Client: My site includes a loop proline with tyrosines nearby, on a HIT family protein from Bacteroidota.
Target: MSEMSVTCPFCNLKGEIEIICETENCIAFYDGFPVNPGHALVIPKRHIANYFELSCEEIQEMQIVLRRVKGIIDERYHPDGFNIGVNVNEAAGQSVFHVHMHLIPRYKDDVENPKGGVRGVIPHKQKY
Starting minibinder: LPIFSKYYLENADHMVRIYAKILKKIYKRRKKLRKLIKKGKGKTKKGRRKLRRTERQYKYVRDEMYVYARYLKNHGYTRQYNQMMSVLRRYQ

Predicted structure:
């Protein structure tokens, strides 16, 4: 239990990361693998792998943090839109087994055909 | 200070293009707000606050782009560095 927490990159945020804000139970920082400038992660401080196992209080606090982070990103980057998402389990592409919510700023014409948005998690299904 | 991961090098063409879009948008908004204030229409408390916010955003984006440009140059991404500097000159 504690050994898995020690090896989790989100349980001990060190190195070259930029913290956006921190609350009692949540922390937000810019993604080390950003798809666009301002791509951020909102995570619970508790080491838990599955989004659906978060408490109601944790979910509410994460949403409050998400809105704060959105405001900070708006001020810094002035994006044209956002995608929000969580990968739950390996089948959905989760590779760090500590809940992390992506907030991805989008800029007009950052891709040729953005319509469909998150449907693109299965690339050939993005268009409908 | 912004922290640029190596991912900003691996995807430099995309990231430079996006920073150019960000700067262009903020530059145009700044120019429009400055023009309105010169004409007297934006000389309200709300109008002056919008300009101050936009001037702050403009400065932060430019400063971040200069740091990123240095990162690109220091790692041998000369073409992307030149593109970034061209954008910075254009929206000065």
């Amino acid at each position: 239990m504690s050994e898995m927490s020690v090896t989790c990159p989100f349980c001990n945020l060190k190195g070259e990361i930029e913290i956006i804000c921190e609350t009692e139970n949540c922390i937000a920082f810019y993604d080390g693998f950003p798809v666009n400038p301002g791509h951020a992660l909102v995570i619970p401080k508790r080491h838990i792998a599955n989004y659906f196992e978060l408490s109601c209080e944790e979910i509410q606090e994460m949403q409050i943090v998400l809105r704060r982070v959105k405001g900070i990103i708006d001020e810094r980057y002035h994006p044209d839109g956002f995608n929000i998402g969580v990968n739950v389990n390996e089948a959905a592409g989760q590779s760090v087994f500590h809940v992390h919510m992506h907030l991805i700023p989008r800029y007009k014409d950052d891709v040729e055909n953005p319509k469909g948005g998150v449907r693109g998690v299965i690339p050939h299904k993005q268009k409908y | 200070l912004p922290i640029f991961s190596k991912y900003y090098l691996e995807n430099a063409d995309h990231m430079v293009r996006i920073y150019a879009k960000i700067l262009k948008k903020i530059y145009k908004r700044r120019k429009k707000l400055r023009k309105l204030i010169k004409k007297g229409k934006g000389k309200t408390k709300k109008g002056r606050r919008k300009l101050r916010r936009t001037e702050r955003q403009y400065k932060y984006v430019r400063d971040e782009m200069y740091v990123y440009a240095r990162y690109l140059k220091n790692h041998g991404y000369t073409r992307q560095y030149n593109q970034m500097m061209s954008v910075l000159r254009r929206y000065q």

Consultant: That is the target's P37, which lies against binder helix 1. All structures and binding changes here are computed, not measured.

Client: Does M15V, in helix 1, reduce the binder's affinity?

Consultant: Yes, predicted affinity falls sharply. Methionine lies across the target's P34, N36 and P37, whereas valine only grazes P37 and is probably too short.

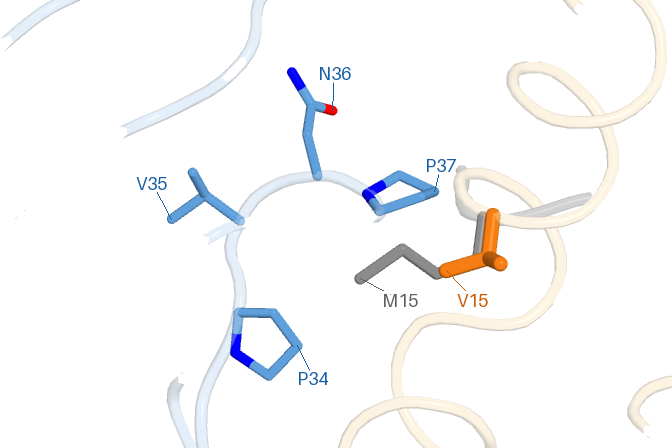
M15V beside target P34, V35, N36 and P37, with the old side chain gray, the new one orange and target residues blue. Dashes in these pictures mark polar contacts in a single prediction; the text goes by what most predictions agree on, which may be fewer bonds.

Client: How does binding shift, if at all, with E64Y in helix 2?

Consultant: Far downward, in the model. Glutamate forms a salt bridge with the target's R76 and a hydrogen bond with its Y77. Tyrosine, bulky and uncharged, finds no lasting partner.

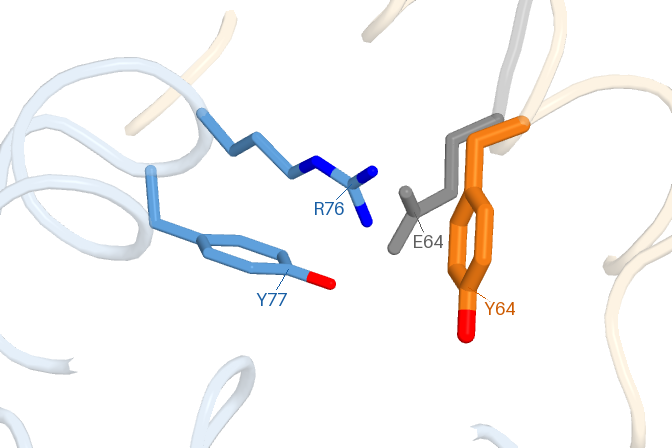
E64Y with target R76 and Y77.

Client: If Y7H/R17E/K21R/V61W were made, would binding suffer?

Consultant: Yes, badly, by prediction. No reliable pose emerges, so the new contacts are unknown. Binder R17 hydrogen-bonds to the backbone of the target's D109 and D110, and a glutamate might be repelled there, but no edit can be singled out.

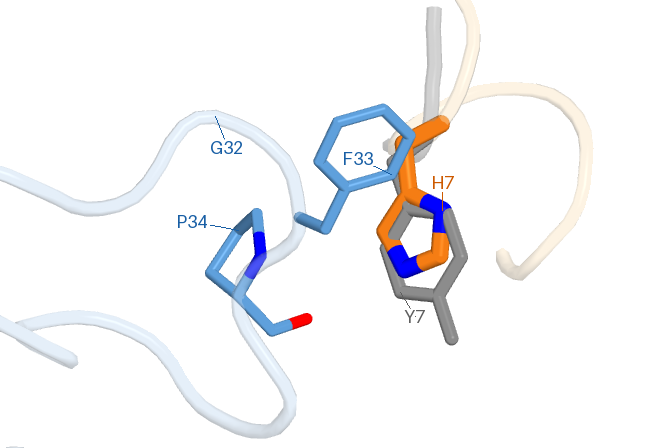
Y7H, laid onto the earlier pose, with target G32, F33 and P34.

Client: Is binding preserved, improved or reduced following Y8L/V61A?

Consultant: Reduced, the model says. Leucine keeps tyrosine's contact with the target's P34, but the binder's Y7 loses its own. In helix 2, alanine gives up valine's faint touch on target R76. Either edit could be responsible.

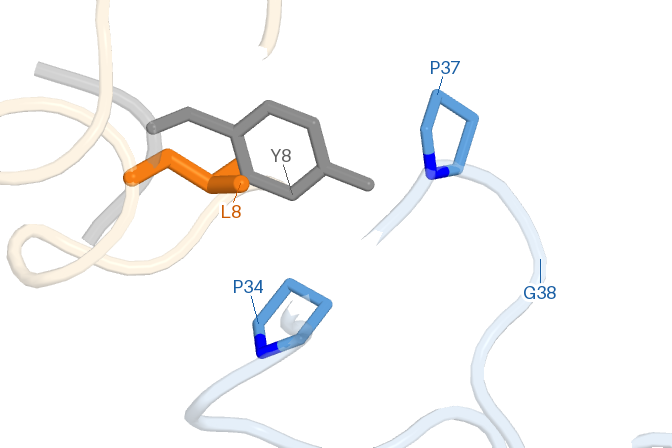
Y8L with target P34, P37 and G38.

Client: Does H14Y reduce affinity?

Consultant: No, predicted affinity is about level, and the baseline stays. Tyrosine keeps histidine's hydrogen bond to the target's N36 and rests against that residue, perhaps offsetting a lost bond to the V35 backbone.

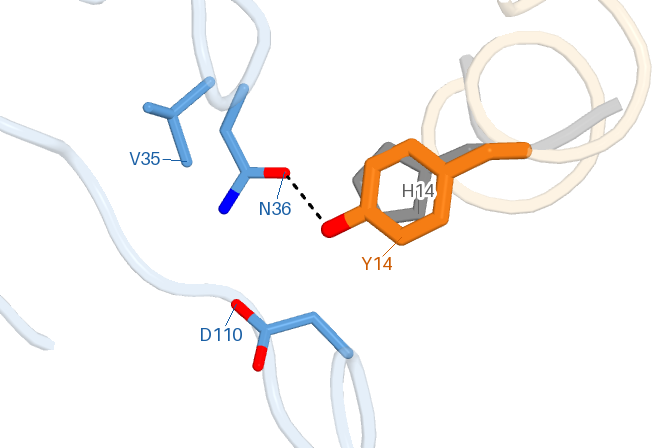
H14Y with target V35, N36 and D110.

Client: Which way does Y7H/Q57G move binding?

Consultant: Upward, by prediction, making this the baseline. Histidine keeps a ring against the target's F33 and P34 and adds a hydrogen bond to the P34 backbone. Glycine largely leaves target E75, while binder Y60 engages R76 and Y77, though binder E64 loses its salt bridge. The edits share the credit.

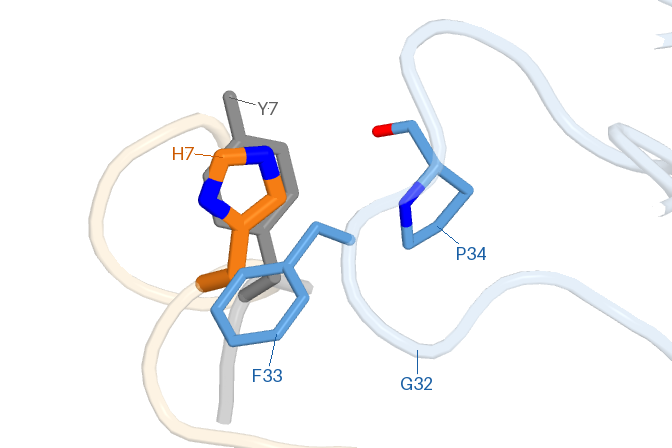
Y7H with target G32, F33 and P34.

Client: Would binding suffer with I22T?

Consultant: Yes, a large loss is predicted. This helix 1 isoleucine nestles among the target's P37, Y77 and Y107. Threonine reaches only Y77, and seems too small and polar for that hydrophobic cluster.

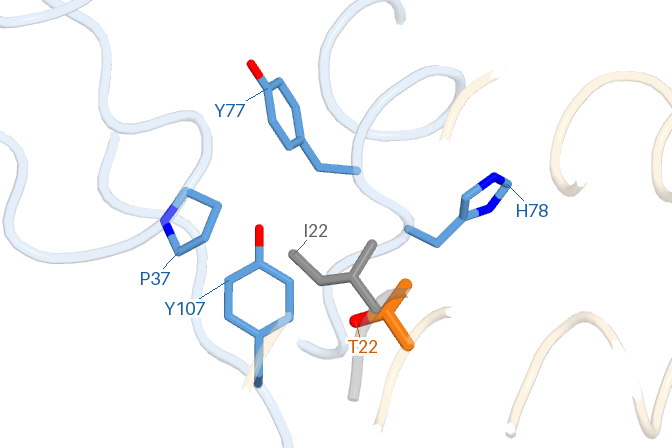
I22T with target P37, Y77, H78 and Y107.

Client: On this baseline, does E64Y preserve, improve or reduce binding?

Consultant: It greatly reduces modelled binding. The hydrogen bond and close contact with the target's Y77 vanish, and the pose shifts. E64 had no salt bridge in this baseline, so its fit against Y77 probably matters in itself.

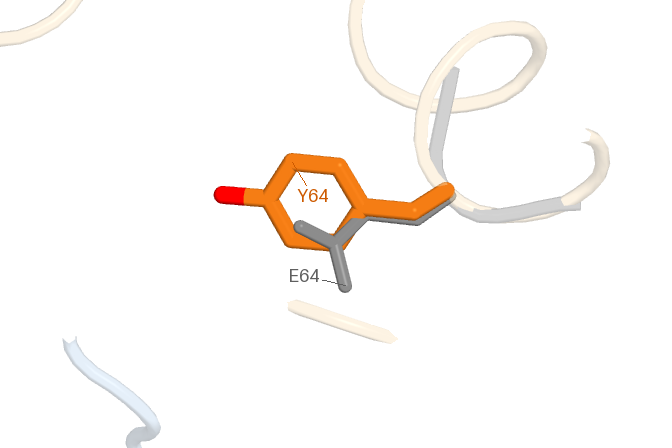
E64Y, with the old binder laid onto the new pose and no target residue near enough to draw.

Client: Does Y19W/I26T/R29H/E64D lower affinity?

Consultant: Yes, steeply, in the prediction. Tryptophan still meets the target's P37, but threonine and histidine nearly let go of its H78. The shorter aspartate trades target Y77 for a salt bridge with R76. That bridge does not rescue the set, though the blame cannot be divided.

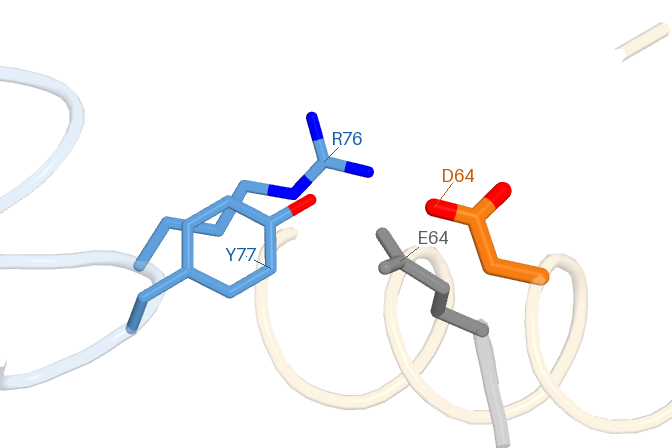
E64D with target R76 and Y77.

Client: Can you tell me how binding shifts with R29L/G57R?

Consultant: Downward, as computed. The new arginine forms a salt bridge with the target's E75 and touches R76 and H78. However, leucine drops the old arginine's hydrogen bond to H78, and binder I26 loses H78 too. Those losses may outweigh the gains.

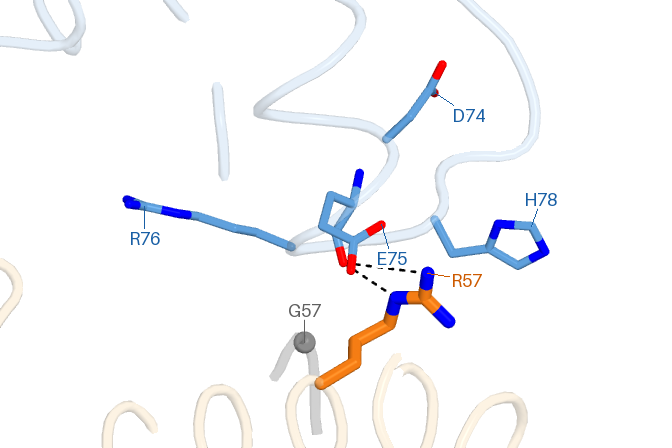
G57R with target D74, E75, R76 and H78.

Client: If M15F were made, would binding suffer?

Consultant: No, it is predicted to improve, and this becomes the baseline. Methionine now reaches just the target's N36 and P37, while phenylalanine also covers P34. A broad aromatic face plausibly suits these proline rings.

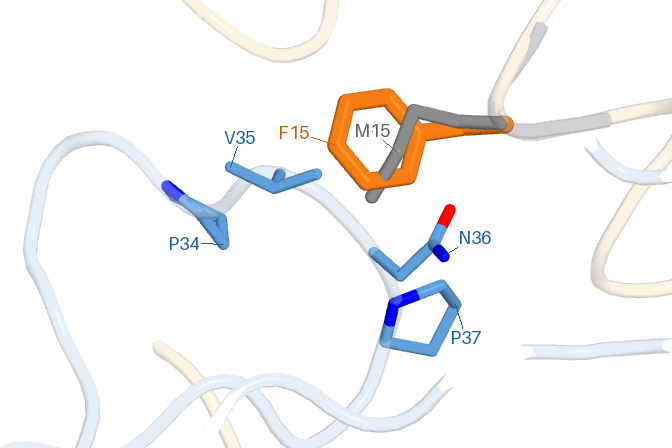
M15F with target P34, V35, N36 and P37.

Client: Is binding preserved, improved or reduced by I3V/S5N/K6E/V61Q?

Consultant: Improved, in the model, so all are carried forward. In the binder's opening loop, valine keeps isoleucine's contacts with target E16 and I17, and asparagine turns serine's faint touch into a hydrogen bond to the G32 backbone. Glutamine stays against target Y77 and bonds to the R76 backbone. Position 6 has no steady contact either way. The added bonds may help, but neither is isolated.

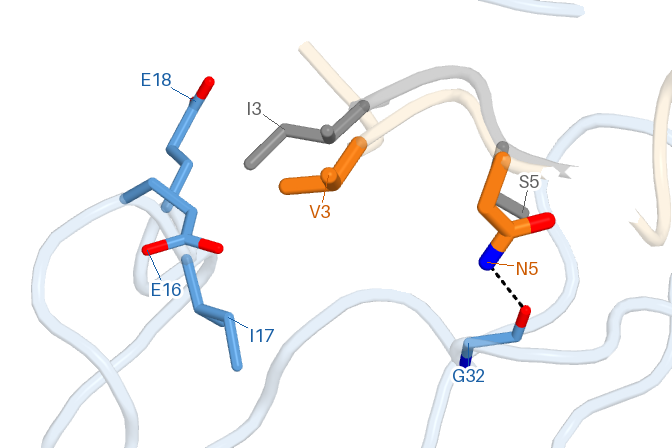
I3V and S5N with target E16, I17, E18 and G32.

Client: Does H7F/Y8I/H14Y/I26V reduce affinity?

Consultant: Yes, predicted affinity drops. Phenylalanine cannot make histidine's bond to the target's P34 backbone, and isoleucine leaves P34 altogether. Tyrosine gives up the V35 bond, while valine retains H78. H14Y alone was about neutral earlier, so the losses around P34 are plausible causes.

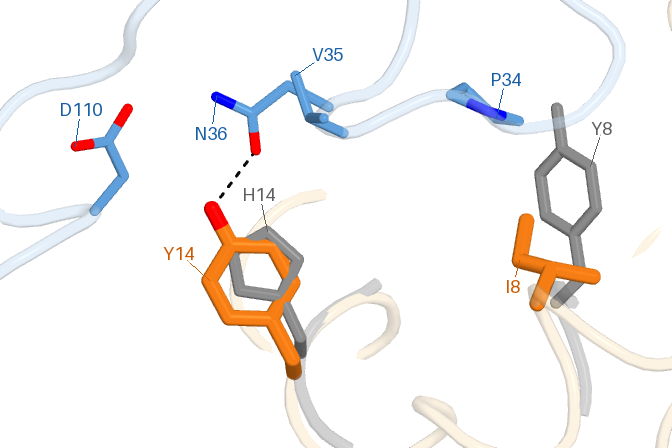
H14Y and Y8I with target P34, V35, N36 and D110.

Client: How does binding respond to F15I?

Consultant: It shifts downward in the model. Isoleucine leaves the target's P34 and N36 and merely brushes P37. As with valine, being hydrophobic seems insufficient without reach.

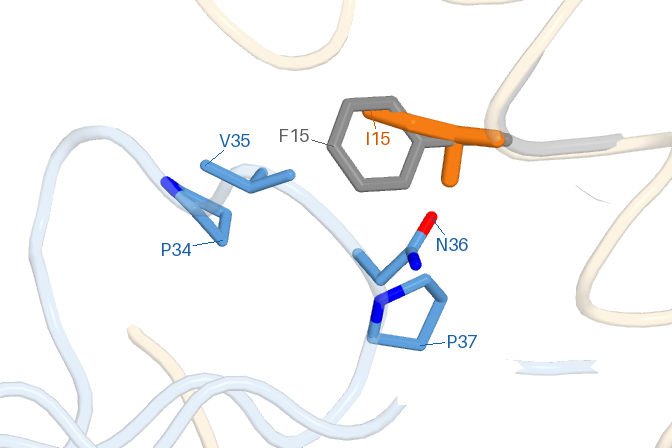
F15I with target P34, V35, N36 and P37.

Client: Would H14K/I18T/Y19D/R29M hurt binding?

Consultant: Yes, a severe loss is expected. Lysine keeps histidine's hydrogen bonds, and methionine settles against the target's H78. But threonine loses target D110, and aspartate scarcely reaches P37. Putting polar groups in place of hydrophobic cover around P37 may be the cost.

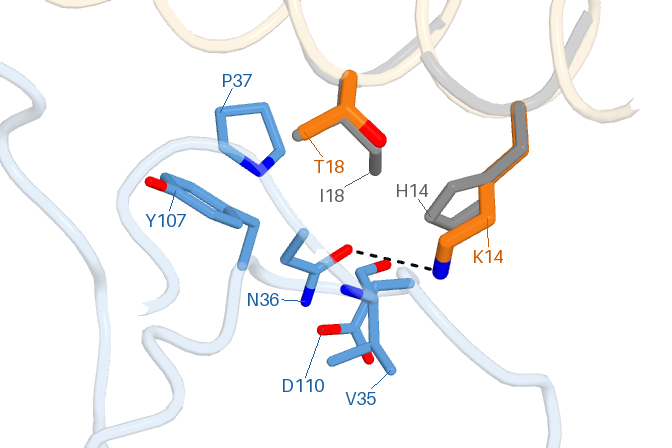
I18T and H14K with target V35, N36, P37, Y107 and D110.

Client: Does F15D/R48L preserve, improve or reduce binding?

Consultant: It reduces predicted binding. Short, charged aspartate only skims the target's P37, and binder H7 loses P34. Position 48 has no steady target contact before or after, so F15D is the likelier cause.

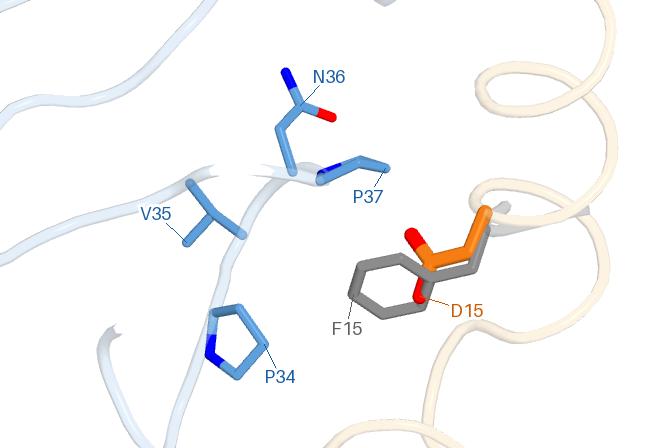
F15D with target P34, V35, N36 and P37.

Client: Does I22L reduce affinity?

Consultant: Yes, by prediction. Leucine touches the same target residues, P37, Y77 and Y107, so its own contacts do not explain the drop. Binder K21 loses its bond to the target's K108 backbone and Q61 leaves Y77, suggesting the different branching disturbs the fit.

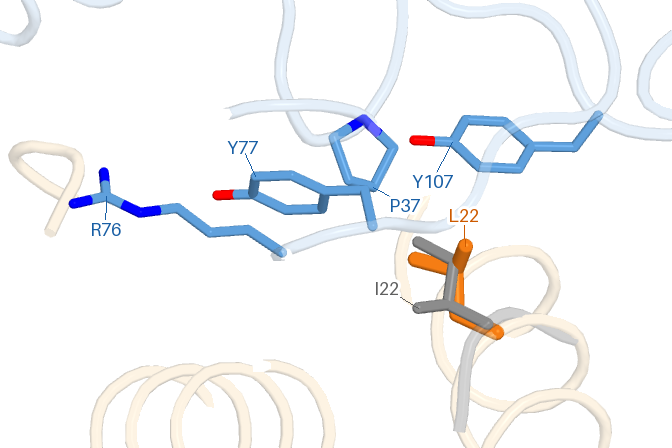
I22L with target P37, R76, Y77 and Y107.

Client: Which design is best overall?

Consultant: The one carrying I3V/S5N/K6E/Y7H/M15F/Q57G/V61Q. It is predicted to bind far better than the start, with a confidently modelled interface.
Final sequence: LPVFNEHYLENADHFVRIYAKILKKIYKRRKKLRKLIKKGKGKTKKGRRKLRRTERGYKYQRDEMYVYARYLKNHGYTRQYNQMMSVLRRYQ

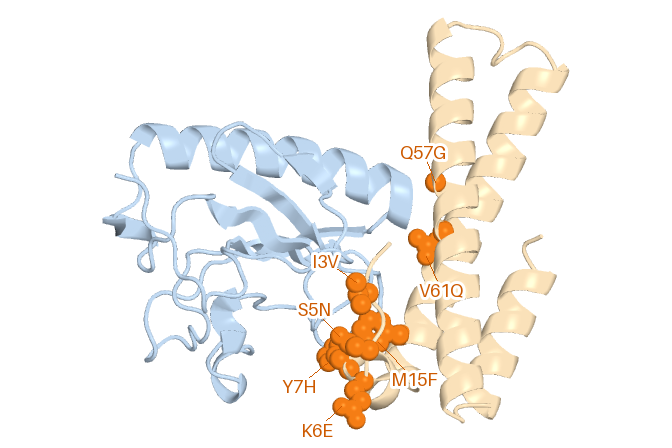
The final complex, with the target pale blue, the binder pale orange and side chains that differ from the start as orange spheres.

Client: What does this target want from a binder?

Consultant: The predictions favor hydrophobic cover over the target's P34, P37, Y77 and Y107: phenylalanine at binder position 15 and isoleucine at 22, supported by Y8, I18 and Y19. They also favor glutamate at 64, bonded to target Y77. Binder H7, N5 and Q61 add hydrogen bonds to the target's backbone, though each arrived with other edits, and position 14 accepts histidine or tyrosine. Binder K25, R53 and R56 keep salt bridges to target D80 and E75, but were never varied.

The predictions argue against short or beta-branched side chains at 15, threonine or leucine at 22, and tyrosine at 64. Less certainly, they disfavor polar replacements at 18 and 19 and giving up contact with the target's H78.